Biochemist: The target is a phosphatase from unclassified Gammaproteobacteria, possibly just one domain of it.

Target sequence: MIYSFRFLLFVMLLLNANAAFTTNANPISTVLNYQEINPNLVSGGQISYEQIATLPESGIDLVINLTKNPSDVMAREGYEITQLGIDYVHIPVAWSAPTRADYQLFEQLLKSAKNQKVLVHCDANYRASAFIYLFQRLALKVPANEAQNTLETIWPASAWQEYPQWQSFINDRLIEADLSQIFKPT

Starting minibinder: ELELELPDDVVVVFFASDDGDVYYIDADGEVKKFKVKKKVRAYILRRVPDNDDKLKIRLTLIPEDDDDD

The two are predicted to dock like this:
């Protein structure tokens, strides 16, 4: 009698695990260049409407979009996220010329959201990972080599030569904060 | 700082231009725009309570400084 009861509980637990597995058709971790920076900070490229629908299950409280111009297809991104009860912020960051003011607003938002789970995204996680690198160095005080390893998972070495404005942008912010160890791509 | 109360359930607001164009989707599903006089650095969409126990979407615009013109 006791053994039959324990067997039924074990089977029910297995069935529940399988059901949960089948309900996550498009988890947020499948987004292009997805990264988990820490339990409350994740990043990625452009999310789809199907992936947006999974944000509450992922525990996301705030989305920060750093793309400059949304595509016509993704024009409803902010509305769809907000309808789920998730706060949405759009900071249009120009690929060719990111600015100090862009970063300063981003930093302020993340500091205000330190107890919330935040998704930061752009098109391919290049802008997002660069802004998160600065946040790790300037606000979280993460060691430079650790923050650089995280950034270089996204940015290949050749990209810094092709888009030198991004290394300059990063180093200008580090120099302004009196950090002696600037960013040098590996 | 500009706050707009969106109509019931139908208007989708998004922002695609640093020239001050604010884009939205109206009740018929059509993309529309209106212009604000200042460039916008960022915008925030938040779901907020209405006085009538309904929820609406609040749009907050964060303008750029005048020197950025």
């Amino acid at each position: 009698m006791i053994y039959s009861f324990r067997f039924l509980l074990f089977v029910m637990l297995l069935l529940n695990a399988n059901a949960a597995f089948t309900t996550n058709a498009n988890p947020i971790s499948t987004v292009l260049n997805y990264q988990e920076i820490n339990p409350n900070l994740v990043s990625g490229g452009q999310i789809s409407y199907e992936q947006i629908a999974t944000l509450p299950e992922s525990g996301i409280d705030l989305v920060i979009n750093l793309t400059k111009n949304p595509s016509d297809v993704m024009a409803r991104e902010g509305y769809e996220i907000t309808q789920l009860g998730i706060d949405y912020v759009h900071i249009p960051v120009a690929w060719s010329a990111p600015t100090r003011a862009d970063y300063q607003l981003f930093e302020q938002l993340l500091k205000s959201a330190k107890n919330q789970k935040v998704l930061v995204h752009c098109d391919a996680n290049y802008r997002a990972s660069a802004f998160i690198y600065l946040f790790q160095r300037l606000a979280l005080k993460v060691p430079a080599n650790e923050a650089q390893n995280t950034l270089e998972t996204i940015w290949p070495a050749s990209a810094w030569q092709e888009y030198p404005q991004w290394q300059s942008f990063i180093n200008d912010r580090l120099i302004e904060a009196d950090l002696s160890q600037i960013f040098k791509p590996t | 700082e500009l706050e707009l109360e969106l109509p019931d359930d139908v208007v989708v607001v998004f922002f695609a231009s640093d020239d001050g164009d604010v884009y939205y989707i109206d009740a018929d599903g059509e993309v529309k725009k209106f212009k604000v006089k200042k460039k916008v650095r960022a915008y925030i969409l938040r779901r907020v309570p209405d006085n009538d126990d309904k929820l609406k979407i609040r749009l907050t615009l964060i303008p750029e400084d005048d020197d950025d013109d």

Structural biologist: Every structure and outcome here is a computational prediction, not a measurement.

Biochemist: I claim the binder mutant with Ala42Thr and Arg47Leu beats the starting design. Agree?

Structural biologist: Disagree; predicted binding is worse, with no reliable pose. Ala42 sits against the target's Ile91, and Arg47 hydrogen-bonds to the target's Gln83 backbone. Threonine may crowd its site, and leucine's side chain cannot hydrogen-bond; either could be responsible.

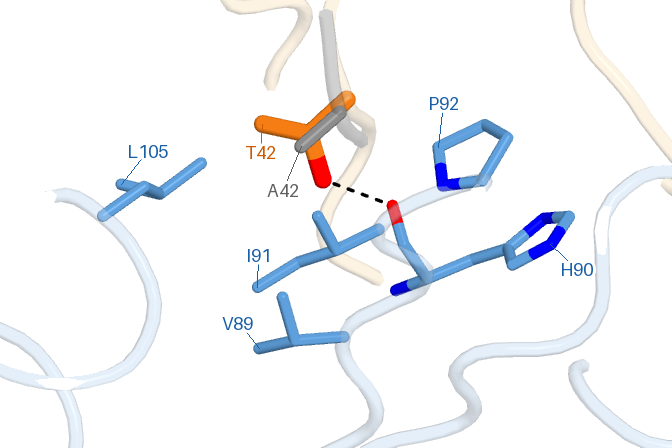
Ala42Thr near the target's Ile91, with old side chains gray, new ones orange and target residues blue. The close-ups each come from a single predicted structure, whose polar contacts are dashed; the text counts only contacts that most of the models share.

Biochemist: Should Asp69Asn be avoided?

Structural biologist: Not necessarily; it's predicted to be neutral. Neither residue at the binder's tail holds a steady target contact. The starting sequence remains the working design.

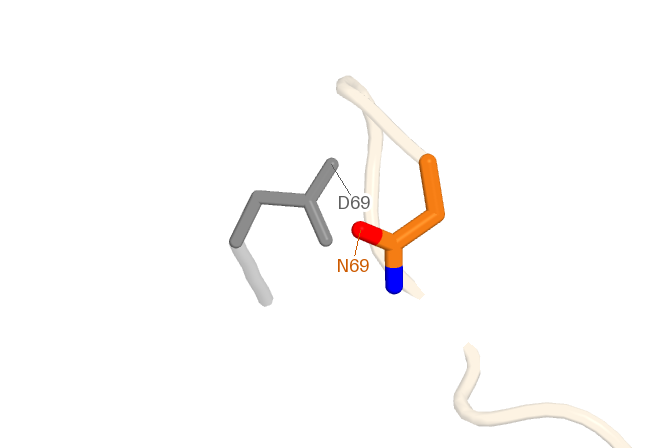
Asp69Asn in overlaid binders, with no target residue nearby.

Biochemist: Is binding better after Leu45Phe with Arg46Tyr?

Structural biologist: No, it's computed to be far worse, without a dependable pose. In the binder's fifth strand, Leu45 nestles against the target's Gly78, Thr82 and Tyr88, while Arg46 forms a salt bridge with its Asp87. Aromatic rings may not fit here.

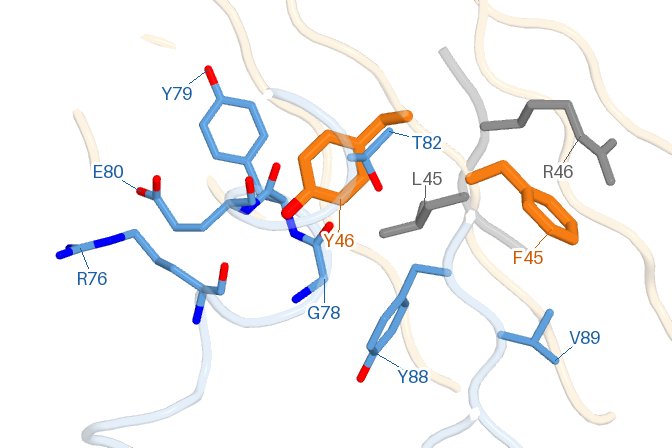
Leu45Phe and Arg46Tyr overlaid on the earlier pose, near the target's Gly78, Thr82 and Tyr88.

Biochemist: Does Arg46Lys with Arg47Lys gain or lose affinity?

Structural biologist: Neither; predicted affinity is about unchanged. The lysines touch the target's Asp87 and Gly85, but the salt bridge and the hydrogen bond to its Gln83 disappear. Both seem dispensable.

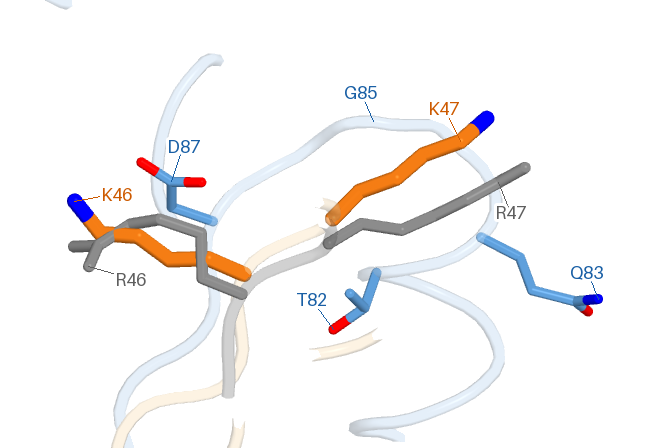
Arg46Lys and Arg47Lys beside the target's Gln83, Gly85 and Asp87.

Biochemist: Suppose I say Phe14Met with Tyr43Lys is an improvement.

Structural biologist: I disagree; modelled binding is worse, and the pose uncertain. Phe14, in the second strand, contacts the target's Ala75; Tyr43 lies against its Tyr88 and His90. A charge there may be unwelcome, but the substitutions aren't separated.

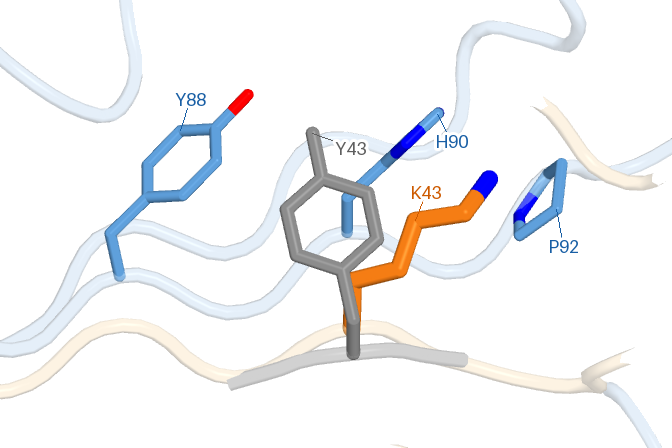
Tyr43Lys near the target's Tyr88 and His90.

Biochemist: Should I steer clear of Ala16Lys with Ala42Leu?

Structural biologist: Yes, predicted binding drops sharply, and no convincing pose emerges. Ala16 has no steady contact, whereas Ala42 meets the target's Ile91. I suspect leucine is too large, though lysine could contribute.

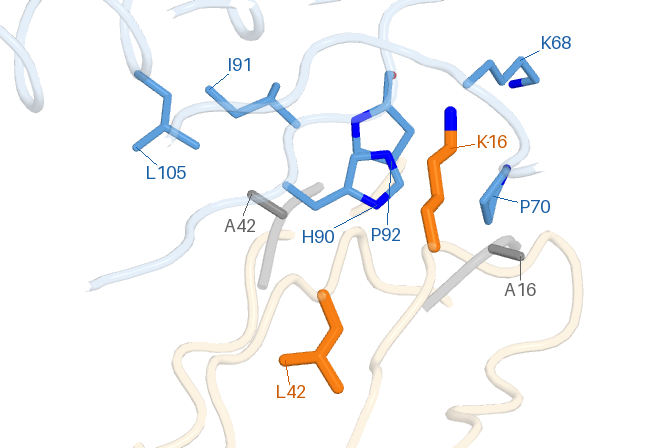
Ala16Lys and Ala42Leu overlaid on the earlier pose, near the target's Lys68 and Ile91.

Biochemist: Do Phe14Ile and Ala16Ile together improve binding?

Structural biologist: No, the prediction is about unchanged. Ile14 keeps the contact with the target's Ala75 and reaches its Arg76, while Ile16 only grazes its His90. Position 14 apparently needs no ring.

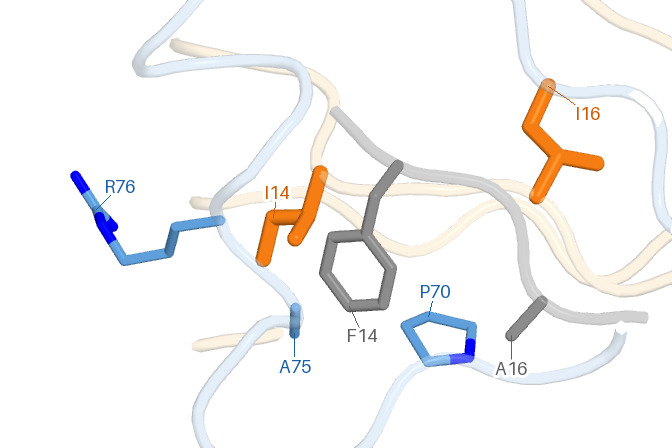
Phe14Ile and Ala16Ile with the target's Pro70, Ala75 and Arg76.

Biochemist: Does Leu45Ala gain or lose affinity?

Structural biologist: Neither, by prediction. Alanine gives up packing against the target's Gly78 and Tyr88, and binder Tyr43 loses its side-chain hydrogen bond to the target's His90. Yet alanine still touches the target's Thr82 and keeps the backbone hydrogen bond to its Tyr88, suggesting strand pairing matters more than bulk.

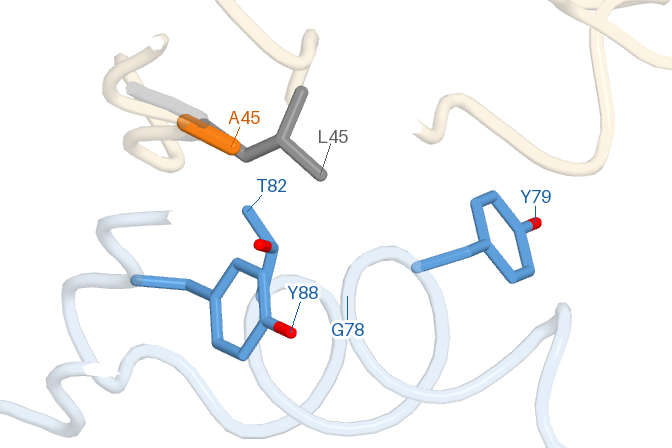
Leu45Ala facing the target's Gly78, Thr82 and Tyr88.

Biochemist: My claim is that Arg41Asn with Ala42Gln beats the working design.

Structural biologist: Disagree; it's predicted to be far worse, with no trustworthy pose. Arg41 rests on the target's Ala101 and Leu105, which shorter asparagine might miss. Enlarging Ala42 again accompanies a loss, though never as a lone substitution.

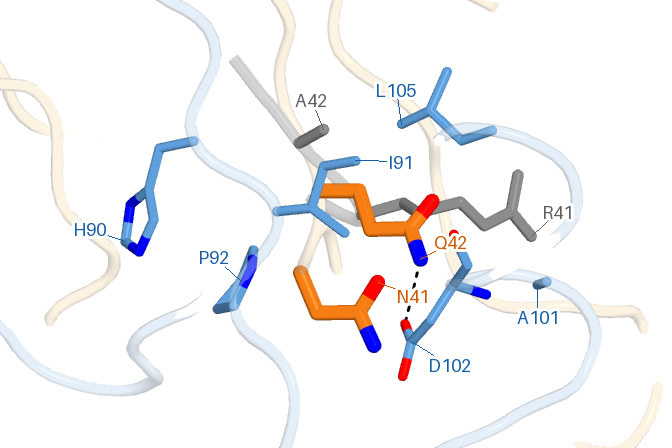
Arg41Asn and Ala42Gln near the target's Ile91, Ala101 and Leu105.

Biochemist: Is Val12Ile one to avoid?

Structural biologist: Not necessarily; it's computed to be neutral. Valine touches the target's Tyr79, and the longer isoleucine also reaches Arg76 on that helix, without evident benefit.

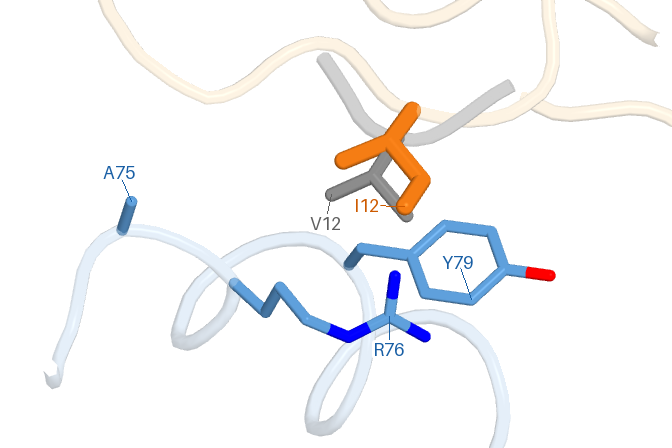
Val12Ile beside the target's Arg76 and Tyr79.

Biochemist: Is binding better after Tyr43Met?

Structural biologist: Better, yes, in the prediction, and this becomes the working design. Methionine keeps the backbone hydrogen bond to the target's His90 but sheds tyrosine's side-chain contacts. Binder Phe15 now meets the target's Pro92, and binder Ser17 hydrogen-bonds to its Lys68 and Asn69. Binder Val12 and Ile62 leave the target's Tyr79 and Leu105, respectively. Perhaps the slimmer, flexible side chain lets the binder settle differently.

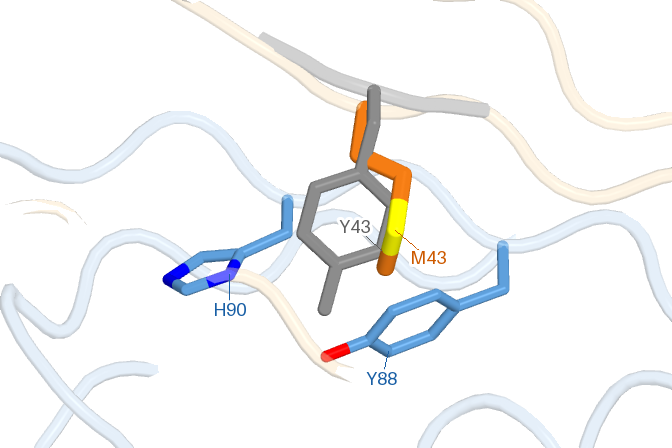
Tyr43Met beside the target's Tyr88 and His90.

Biochemist: Does Val13Ala gain or lose affinity?

Structural biologist: It loses a great deal of predicted affinity. Val13 only brushes the target's Ala75 and Tyr79, and alanine makes no steady contact. Binder Val12 and Phe15 pick up contacts, but Ser17 loses its hydrogen bonds to the target's loop. Valine, a good strand former, may hold the second strand in position.

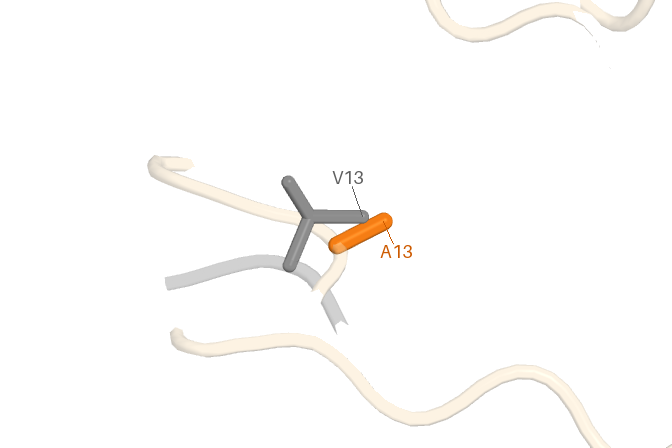
Val13Ala, with no target residue close enough to draw.

Biochemist: I propose that Phe15Leu with Asp69Asn binds better. Agree?

Structural biologist: Agreed, as a prediction, and both enter the working design. Leu15 keeps the contact with the target's Pro92 but drops its His90, and binder Phe14 and Asp18 lose contacts too, so the gain isn't explained. The tail still makes no steady contact, and Asp69Asn alone was neutral earlier, which tentatively points to Leu15.

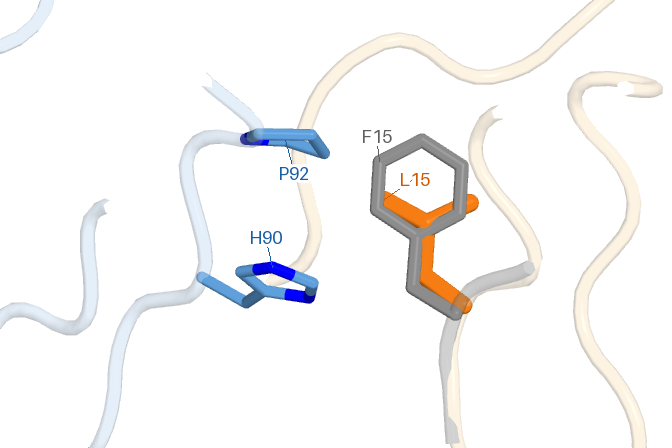
Phe15Leu near the target's His90 and Pro92.

Biochemist: Should Leu45His with Ile62Phe be avoided?

Structural biologist: Yes, expected binding falls steeply, leaving no reliable pose. A ring again replaces leucine opposite the target's Gly78, Thr82 and Tyr88, possibly obstructing strand pairing. Phenylalanine could also disturb the sixth strand, where Ile62 originally touched the target's Leu105.

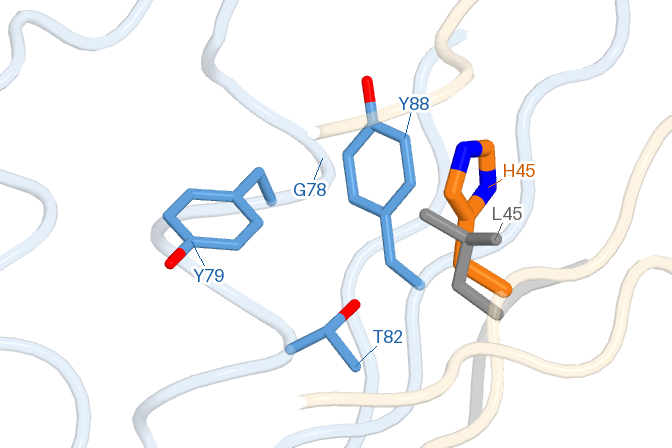
Leu45His facing the target's Gly78, Thr82 and Tyr88.

Biochemist: Is binding better with Leu45Met and Ile57Met?

Structural biologist: No, it's modelled as worse. Met45 keeps the backbone bond but loses the target's Thr82, which even alanine touched. Met57 retains isoleucine's contacts with the target's Tyr79 and Thr82, while binder Val10 loses a backbone hydrogen bond to that tyrosine. Flexible methionines may fit this helix less snugly.

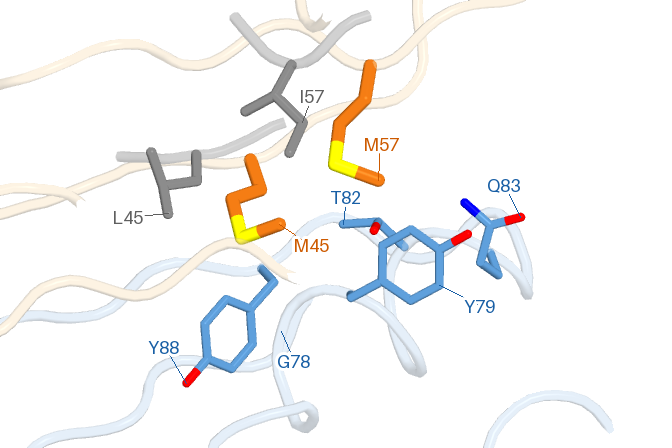
Leu45Met and Ile57Met near the target's Tyr79, Thr82 and Tyr88.

Biochemist: Does Val12Ala with Arg46Glu gain or lose affinity?

Structural biologist: Neither; computed affinity holds about level. Ala12 keeps the target's Arg76 but loses its Ala75. Glu46 replaces the salt bridge with a like charge beside the target's Asp87, again suggesting that the bridge contributes little.

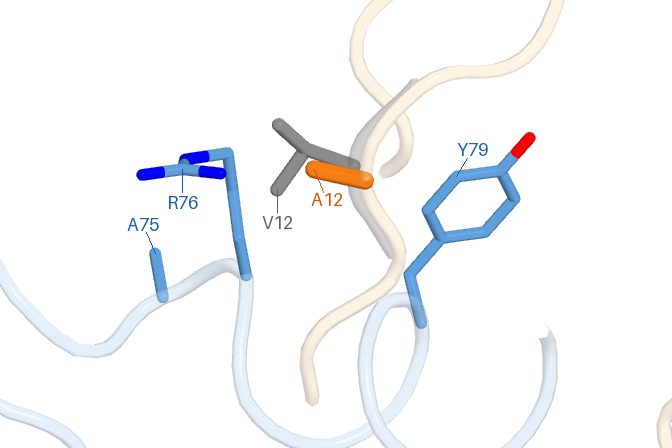
Val12Ala near the target's Ala75, Arg76 and Tyr79.

Biochemist: I claim Leu2Ile with Arg46Lys beats the working design.

Structural biologist: Agreed; predicted binding improves, and both are kept. Position 2 has no steady target contact either way. Lys46 touches the target's Asp87 without the salt bridge, and binder Ile57 gains contact with the target's Gln83. That might help, but neither substitution can be credited alone.

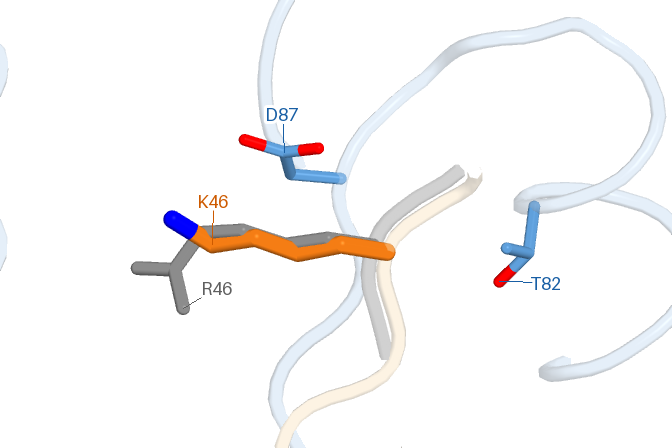
Arg46Lys near the target's Thr82 and Asp87.

Biochemist: Which design is best overall?

Structural biologist: That last mutant, carrying Leu2Ile, Phe15Leu, Tyr43Met, Arg46Lys and Asp69Asn. It is predicted to bind far better than the start, with a confidently modelled interface.

Final sequence: EIELELPDDVVVVFLASDDGDVYYIDADGEVKKFKVKKKVRAMILKRVPDNDDKLKIRLTLIPEDDDDN

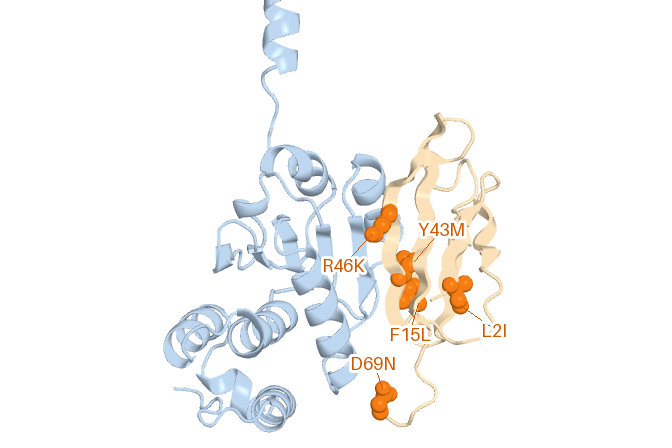
The final complex, with target pale blue, binder pale orange and substituted side chains as orange spheres.

Biochemist: What does this target want from a binder?

Structural biologist: The predictions favor a strand paired with the target's own, with binder positions 43 and 45 bonding to the backbone of its His90 and Tyr88. They prefer methionine to tyrosine at 43, alanine at 42, and leucine or alanine at 45. Binder Ile57 covers the target's helix around Tyr79 and Thr82, Leu15 meets its Pro92, and Ser17 bonds to its Lys68–Asn69 loop, apparently supported by binder Val13. Positions 12 and 14 accept other hydrophobic residues, and 46 tolerates either charge.

The predictions disfavor shrinking Val13 to alanine. On evidence from paired substitutions only, they also argue against larger residues at 42, rings at 45, lysine at 43, and methionines at 45 and 57 together.